Engineer: The target is a type II toxin-antitoxin system HicA family toxin: MRLTPISQPELIKALHRLGWEGPIYRSDHPFMIKEGRPPLKIANPHGEDISIDLLIRILRQAGISRKDWLQARLGK

The starting nanobody, numbered sequentially along its chain, is: QLQLVESGGGLVQAGGSLRLSCTASGSTSLMGWFRQGPGKEREFVAVIIISNGNTYYVDSVKGRFTISRDNAKNTLYLQMNSLKSEDTAVYYCAATTPENRYKWYWGKGTRVTVSS

Backbone model:
Amino acid sequence: MRLTPISQPELIKALHRLGWEGPIYRSDHPFMIKEGRPPLKIANPHGEDISIDLLIRILRQAGISRKDWLQARLGK
Amino acid sequence: QLQLVESGGGLVQAGGSLRLSCTASGSTSLMGWFRQGPGKEREFVAVIIISNGNTYYVDSVKGRFTISRDNAKNTLYLQMNSLKSEDTAVYYCAATTPENRYKWYWGKGTRVTVSS
């Protein structure tokens, strides 16, 4: 299965399934938190979907594997 | 609708301490404190994850502020030590609910003034 663009609300839902909490609004961008991890800044492209390129960067920063991401997106 | 009531603000000299309290009218999933200084935008201070007790702080308050919760009283605290003039702000309690983890509810705020 391949990565696809995702809306910010759906990204946050998937991150919740992966044990992240939030969103927490600081200034111009929300962030998410998880025990043992640095805070994760979530891009806010003014209502547009998060591109595949940006999603790859977010997943890398969060330490989330492609396999775990795809399962979380499917509700697992 | 979740209601949040803060208390404990006041006037304090630099180096002093205050403890803020916030009572929630119902179940919460995240609870935290935000503050708005004069002429500034509201900023994040600290948050606690209700389900596991994990906390996160903005760097400027680490080591000085401690967020905690009394589960039996559904009350959130912020212990503020070693206060500085830049901590002067209206402090807002904020929370999300398990039913809607995206919607933040806000208290009316409690004023903290730190004088030299």
């Amino acid at each position: 299965m391949r990565l696809t663009p995702i809306s910010q609300p759906e990204l946050i839902k998937a991150l919740h399934r992966l044990g992240w909490e939030g969103p927490i609004y600081r200034s111009d961008h929300p962030f998410m938190i998880k025990e043992g991890r640095p805070p994760l800044k979530i891009a806010n492209p003014h209502g547009e979907d998060i591109s595949i390129d940006l999603l790859i960067r977010i997943l890398r920063q969060a330490g989330i594997s492609r396999k775990d991401w795809l399962q979380a997106r499917l509700g697992k | 609708q979740l209601q949040l009531v803060e208390s404990g603000g006041g006037l304090v000299q630099a180096g002093g301490s205050l403890r803020l309290s916030c009572t929630a009218s119902g179940s919460t999933s995240l609870m935290g404190w935000f503050r708005q200084g004069p002429g500034k935008e509201r900023e994040f201070v600290a948050v606690i994850i209700i389900s596991n007790g994990n906390t996160y702080y903005v760097d400027s308050v680490k080591g000085r502020f401690t967020i905690s919760r009394d589960n039996a009283k559904n009350t959130l605290y912020l212990q503020m030590n070693s206060l500085k003039s830049e901590d002067t702000a209206v402090y807002y309690c904020a929370a999300t609910t398990p039913e809607n983890r995206y919607k933040w509810y806000w208290g009316k705020g409690t004023r903290v003034t730190v004088s030299s």

Analyst: All the structures and binding effects discussed here are predicted by computation rather than measured.

Engineer: What happens with binder Leu30 to His together with Arg101 to Tyr?

Analyst: Predicted affinity is far lower. Leu30 originally rests against target Gly22, while Arg101 lies against target His16 and forms a salt bridge with Glu21. The variant has no reliable placement, and neither substitution can be blamed alone.

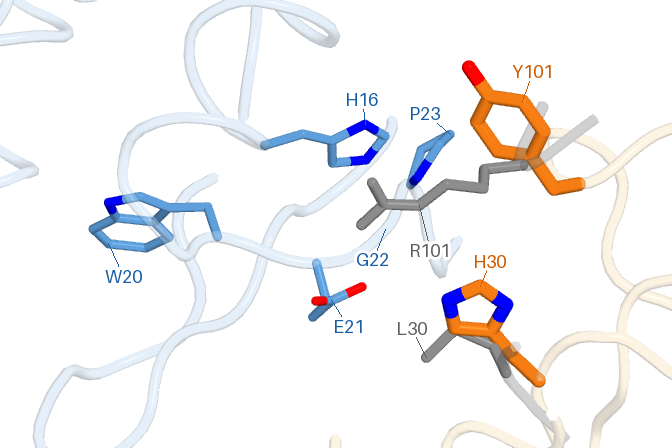
Leu30 to His and Arg101 to Tyr near target His16, Glu21 and Gly22, with old side chains gray, new ones orange and target residues blue. Each close-up shows one of several predicted models, with close polar atoms joined by dashes; the text counts only contacts that most of the models share.

Engineer: What about Tyr102 to Ile in the binder's CDR3 loop?

Analyst: The modelled interaction gets stronger, making this the baseline. Tyrosine touches target Ile12, Lys13 and His16 along a helix and hydrogen-bonds to the Lys13 backbone. Isoleucine meets target Pro23 instead, so a compact nonpolar contact may suit this spot, though the contacts alone don't explain the gain.

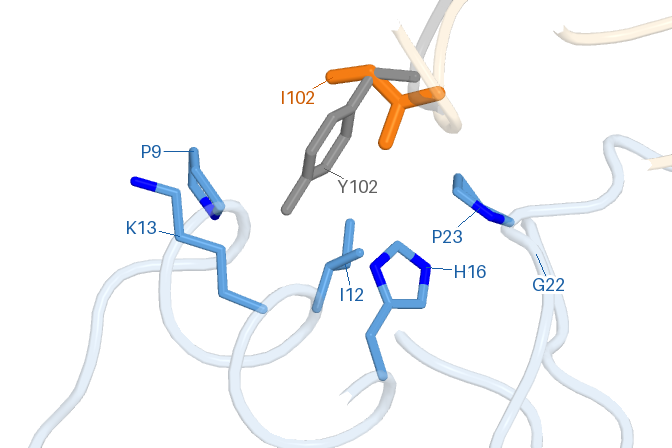
Tyr102 to Ile, with target Ile12, Lys13, His16 and Pro23.

Engineer: And binder Arg101 to Val?

Analyst: It is predicted to be severely damaging. Short, neutral valine cannot reproduce arginine's salt bridge to target Glu21, which may be why no dependable bound arrangement emerges.

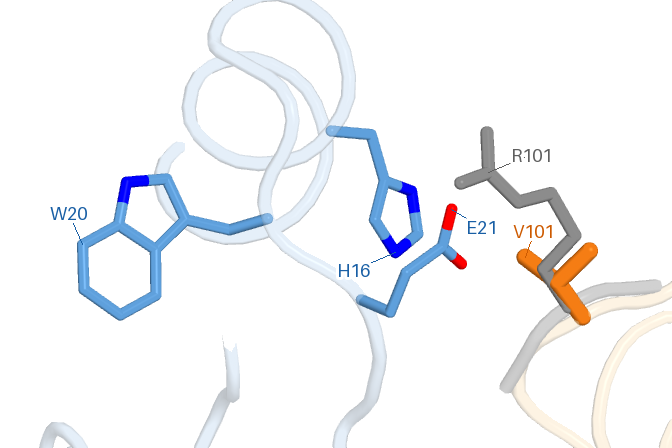
Arg101 to Val, overlaid on the earlier design's pose beside target His16, Trp20 and Glu21.

Engineer: How does binder Arg101 to Ala fare?

Analyst: This variant is expected to be a much weaker binder, and its placement is uncertain. Alanine removes both the charge that pairs with target Glu21 and most of the chain that lies against His16.

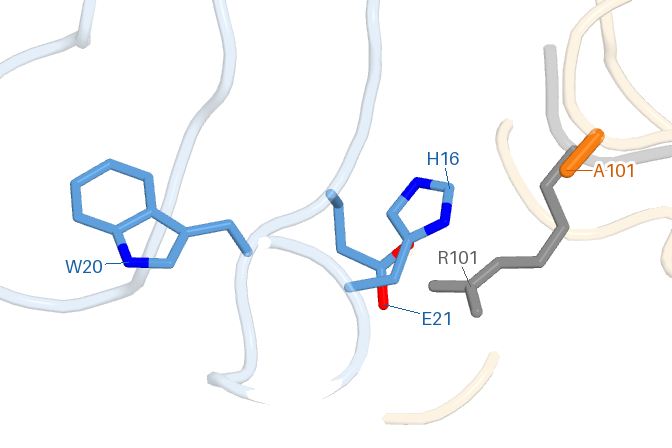
Arg101 to Ala, overlaid on the earlier design's pose beside target His16, Trp20 and Glu21.

Engineer: What does Asn54 to His do in the binder's CDR2?

Analyst: Predicted affinity is higher, and the substitution joins the baseline. Histidine gives up asparagine's hydrogen bond to target Glu35 but still leans on that loop residue. Binder Leu30 also gains contact with target Ile24, so packing may matter more than that bond.

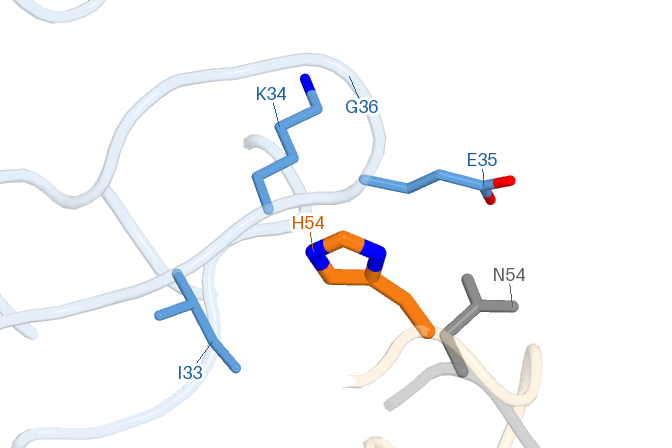
Asn54 to His, with target Ile33, Lys34 and Glu35.

Engineer: Suppose binder His54 to Phe comes with Ile102 to Asp?

Analyst: The pair is predicted to be advantageous, and both carry forward. Phenylalanine extends the contact from target Glu35 to Ile33 and Lys34, plausibly covering their nonpolar portions. Aspartate only grazes target Pro23, where isoleucine packed, along with Ile12, His16 and Gly22. Binder Arg101 gains a hydrogen bond to the target's His16 backbone. The credit cannot be divided between the substitutions.

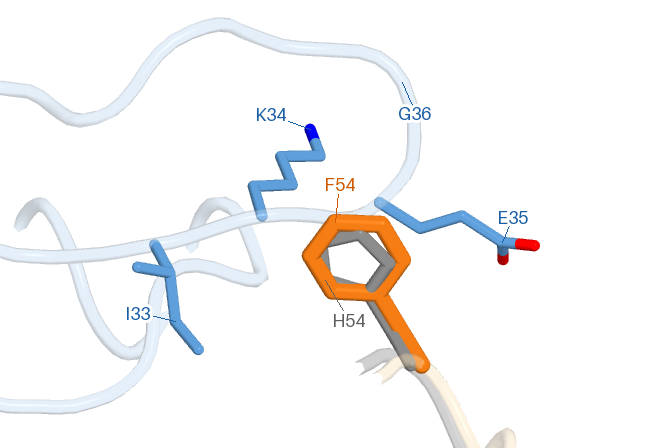
His54 to Phe, with target Ile33, Lys34 and Glu35.

Engineer: What about binder Phe54 to Tyr?

Analyst: Predicted affinity is about the same, so the baseline keeps phenylalanine. Both rings cover target Ile33, Lys34 and Glu35, and the hydroxyl appears to add little.

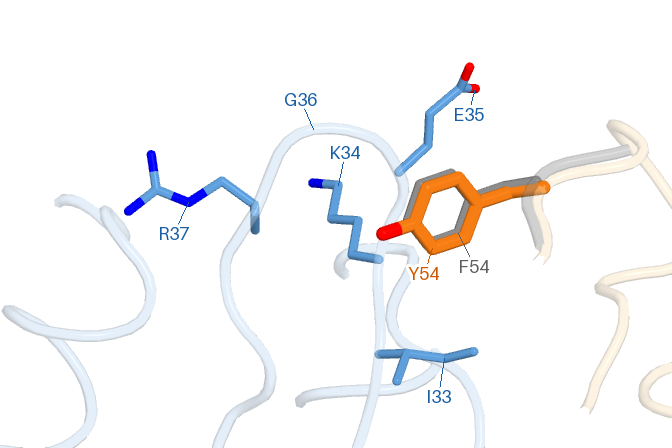
Phe54 to Tyr, with target Ile33, Lys34 and Glu35.

Engineer: And binder Trp104 to Val?

Analyst: The modelled interaction gets much weaker. Tryptophan hydrogen-bonds to the backbone of target Pro23 and sits against Ile24. Valine makes no lasting target contact, probably because its side chain is short and has no hydrogen-bond donor.

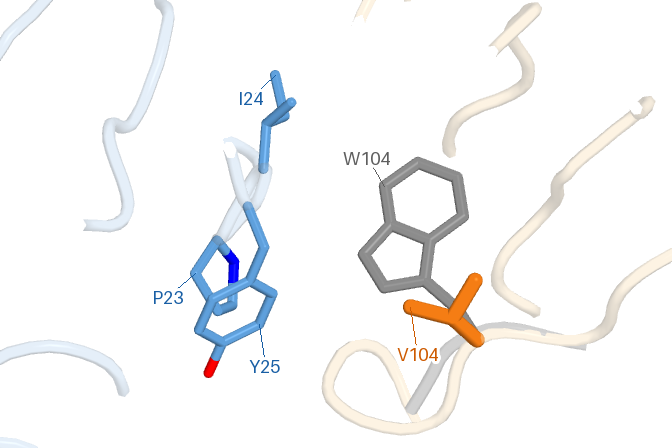
Trp104 to Val, with target Pro23, Ile24 and Tyr25.

Engineer: How does binder Asn52 to Met compare?

Analyst: It is inferior by the score. Methionine touches target Glu35 but loses asparagine's hydrogen bond to it, suggesting that this position needs a polar partner for the glutamate.

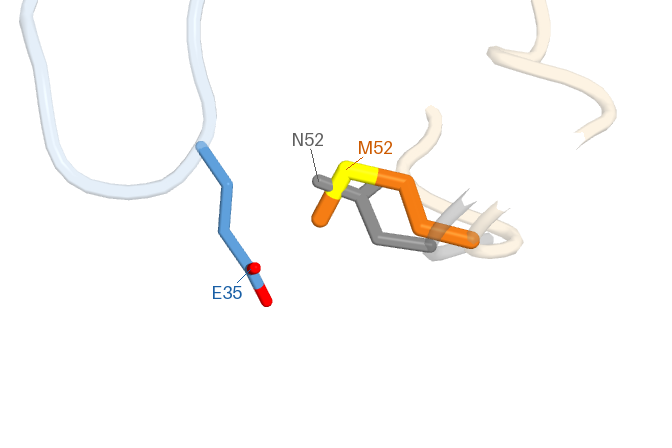
Asn52 to Met beside target Glu35.

Engineer: What follows from binder Arg101 to Leu?

Analyst: Predicted affinity is lower. Leucine still lies against target His16, but the Glu21 salt bridge and the hydrogen bonds to the His16 and Trp20 backbones disappear. Binder Ser29 picks up a hydrogen bond to target Glu21, apparently too little to compensate.

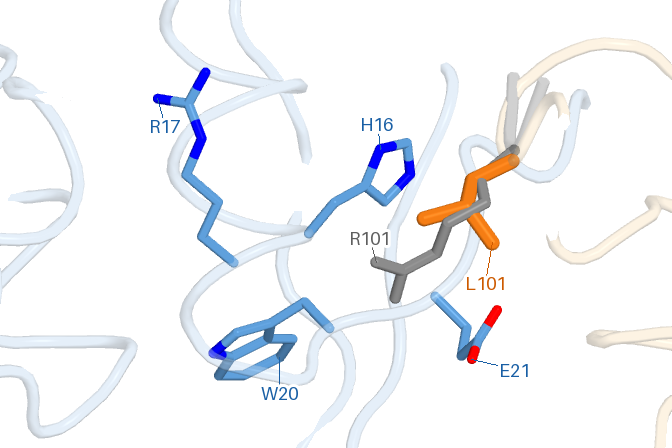
Arg101 to Leu, with target His16, Trp20 and Glu21.

Engineer: What about Ser29 to Val in the binder's CDR1?

Analyst: It is predicted to be tolerated, with no clear gain, so serine stays. Valine packs against target Glu21, which serine only brushes, while binder Arg101 loses its hydrogen bond to the target's Trp20 backbone. These effects may cancel.

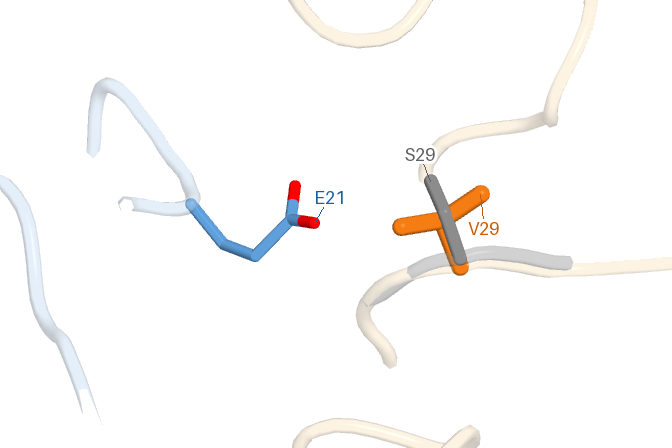
Ser29 to Val beside target Glu21.

Engineer: And binder Phe54 to Leu?

Analyst: A weaker binder is expected. Leucine retains target Lys34 and Glu35 but misses Ile33, and binder Phe34 loses contact with target Ile24. The broader phenyl ring seems to span this loop better.

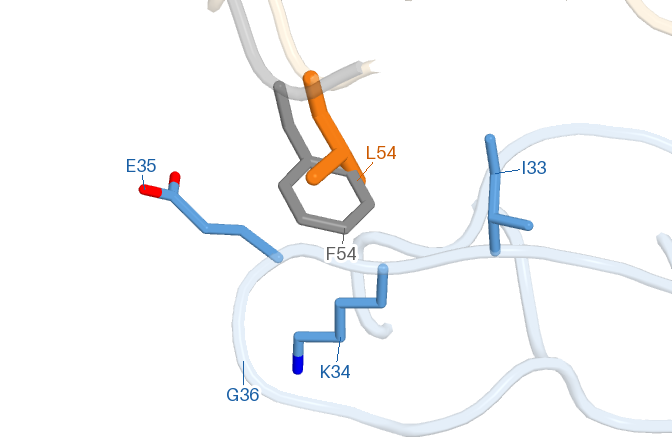
Phe54 to Leu, with target Ile33, Lys34 and Glu35.

Engineer: How do binder Asn52 to Gln and Trp104 to Arg do together?

Analyst: Predicted affinity is far lower. Glutamine touches target Glu35 without asparagine's hydrogen bond. Arginine preserves the bond to the target's Pro23 backbone but rests on Tyr25 instead of Ile24. Binder Tyr56 gains a hydrogen bond to target Arg26, while binder Leu30 leaves target Ile24. Uncovering that nonpolar residue may be costly, but neither substitution is isolated here.

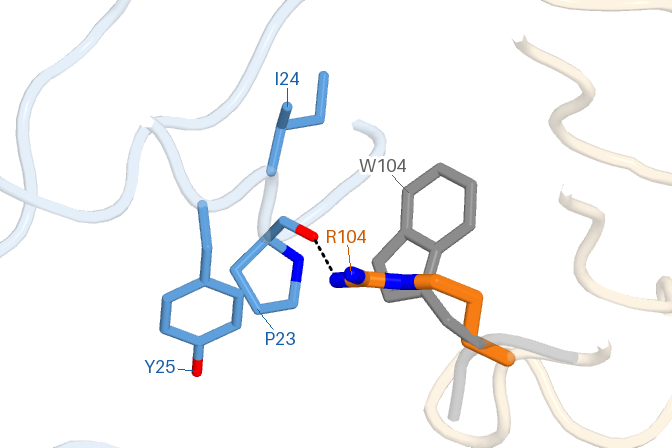
Trp104 to Arg, with target Pro23, Ile24 and Tyr25.

Engineer: What does binder Ile49 to Lys do?

Analyst: The modelled interaction gets weaker. Isoleucine touches both target Glu21 and Ile33, whereas lysine forms a salt bridge with Glu21 and abandons Ile33. Binder Leu30 also loses target Ile24, and binder Arg101 its bond to the target's His16 backbone. The new charge pair seemingly cannot repay those losses.

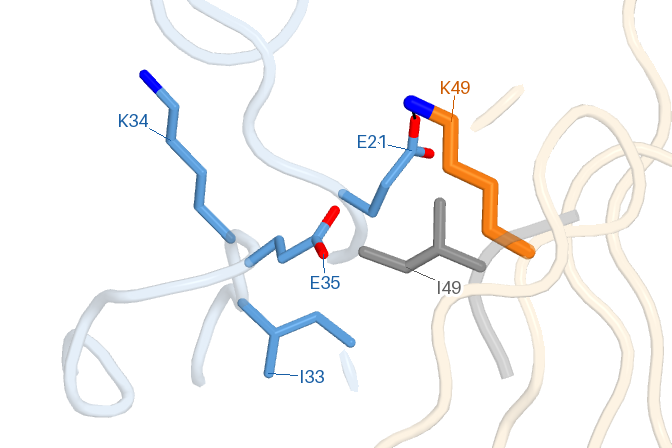
Ile49 to Lys, with target Glu21 and Ile33.

Engineer: How about binder Ser29 to Tyr?

Analyst: By the score, it is far inferior. Tyrosine turns a glancing contact with target Glu21 into packing and a hydrogen bond. However, binder Arg101 loses its bonds to the target's His16 and Trp20 backbones, and binder Leu30 parts from target Ile24. The bulky ring probably disturbs the surrounding fit.

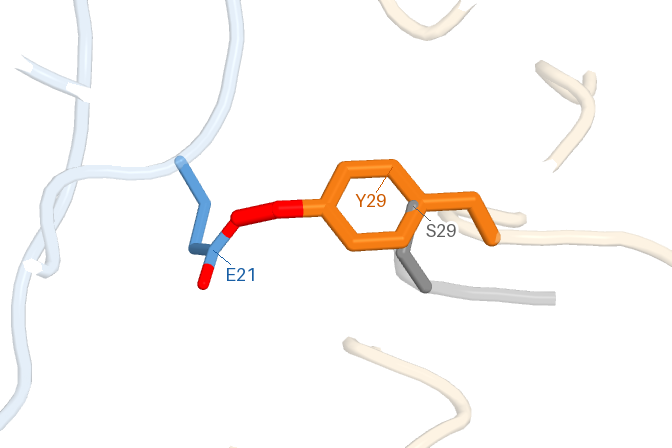
Ser29 to Tyr beside target Glu21.

Engineer: And binder Ser29 to Asp?

Analyst: That is predicted to be highly damaging. Replacing neutral serine puts a negative charge near target Glu21, and repulsion may explain why the nanobody shifts. Binder Phe34 loses target Ile24, and binder Phe54 loses target Lys34.

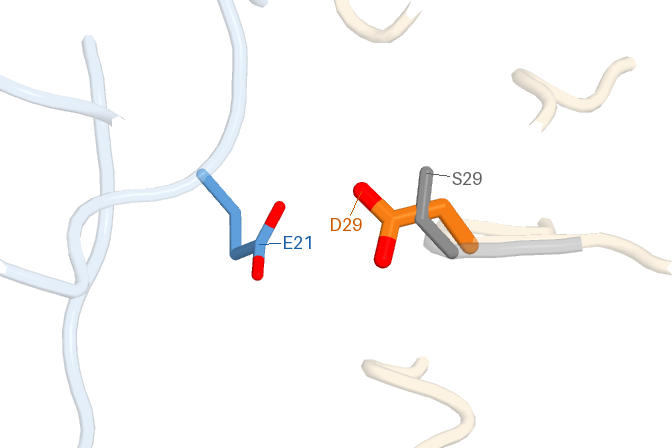
Ser29 to Asp beside target Glu21.

Engineer: Which design comes out best overall?

Analyst: The one carrying Asn54 to Phe and Tyr102 to Asp relative to the start. Its predicted affinity is far higher than the starting design's, with moderate confidence in the modelled interface. Its sequence is: QLQLVESGGGLVQAGGSLRLSCTASGSTSLMGWFRQGPGKEREFVAVIIISNGFTYYVDSVKGRFTISRDNAKNTLYLQMNSLKSEDTAVYYCAATTPENRDKWYWGKGTRVTVSS

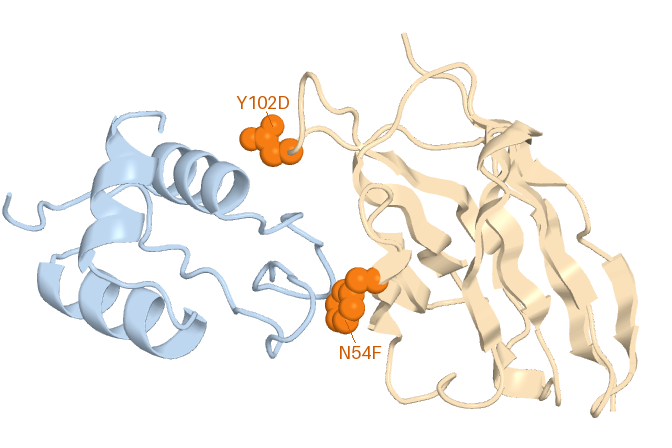
The whole final complex, with the target pale blue, the binder pale orange and side chains that differ from the start as orange spheres.

Engineer: What does this target want from a binder?

Analyst: The predictions favor arginine at binder position 101, pairing with target Glu21 and bonding to the His16 and Trp20 backbones. They favor tryptophan at 104, combining a bond to the target's Pro23 backbone with packing on Ile24. Along the target loop from Ile33 to Glu35, they prefer phenylalanine or tyrosine at binder position 54 and a hydrogen-bonding asparagine at 52.

Binder Leu30, Phe34, Phe44, Val47, Ile49 and Tyr56 form a largely nonpolar surface over target Ile24, Phe31 and Ile33, though only Ile49 is varied alone. Binder position 102 seems to need little direct contact, and 29 does best small and neutral.

The predictions argue against replacing binder Arg101 or Trp104, putting a large ring or negative charge at 29, or trading the nonpolar packing at 49 for a salt bridge.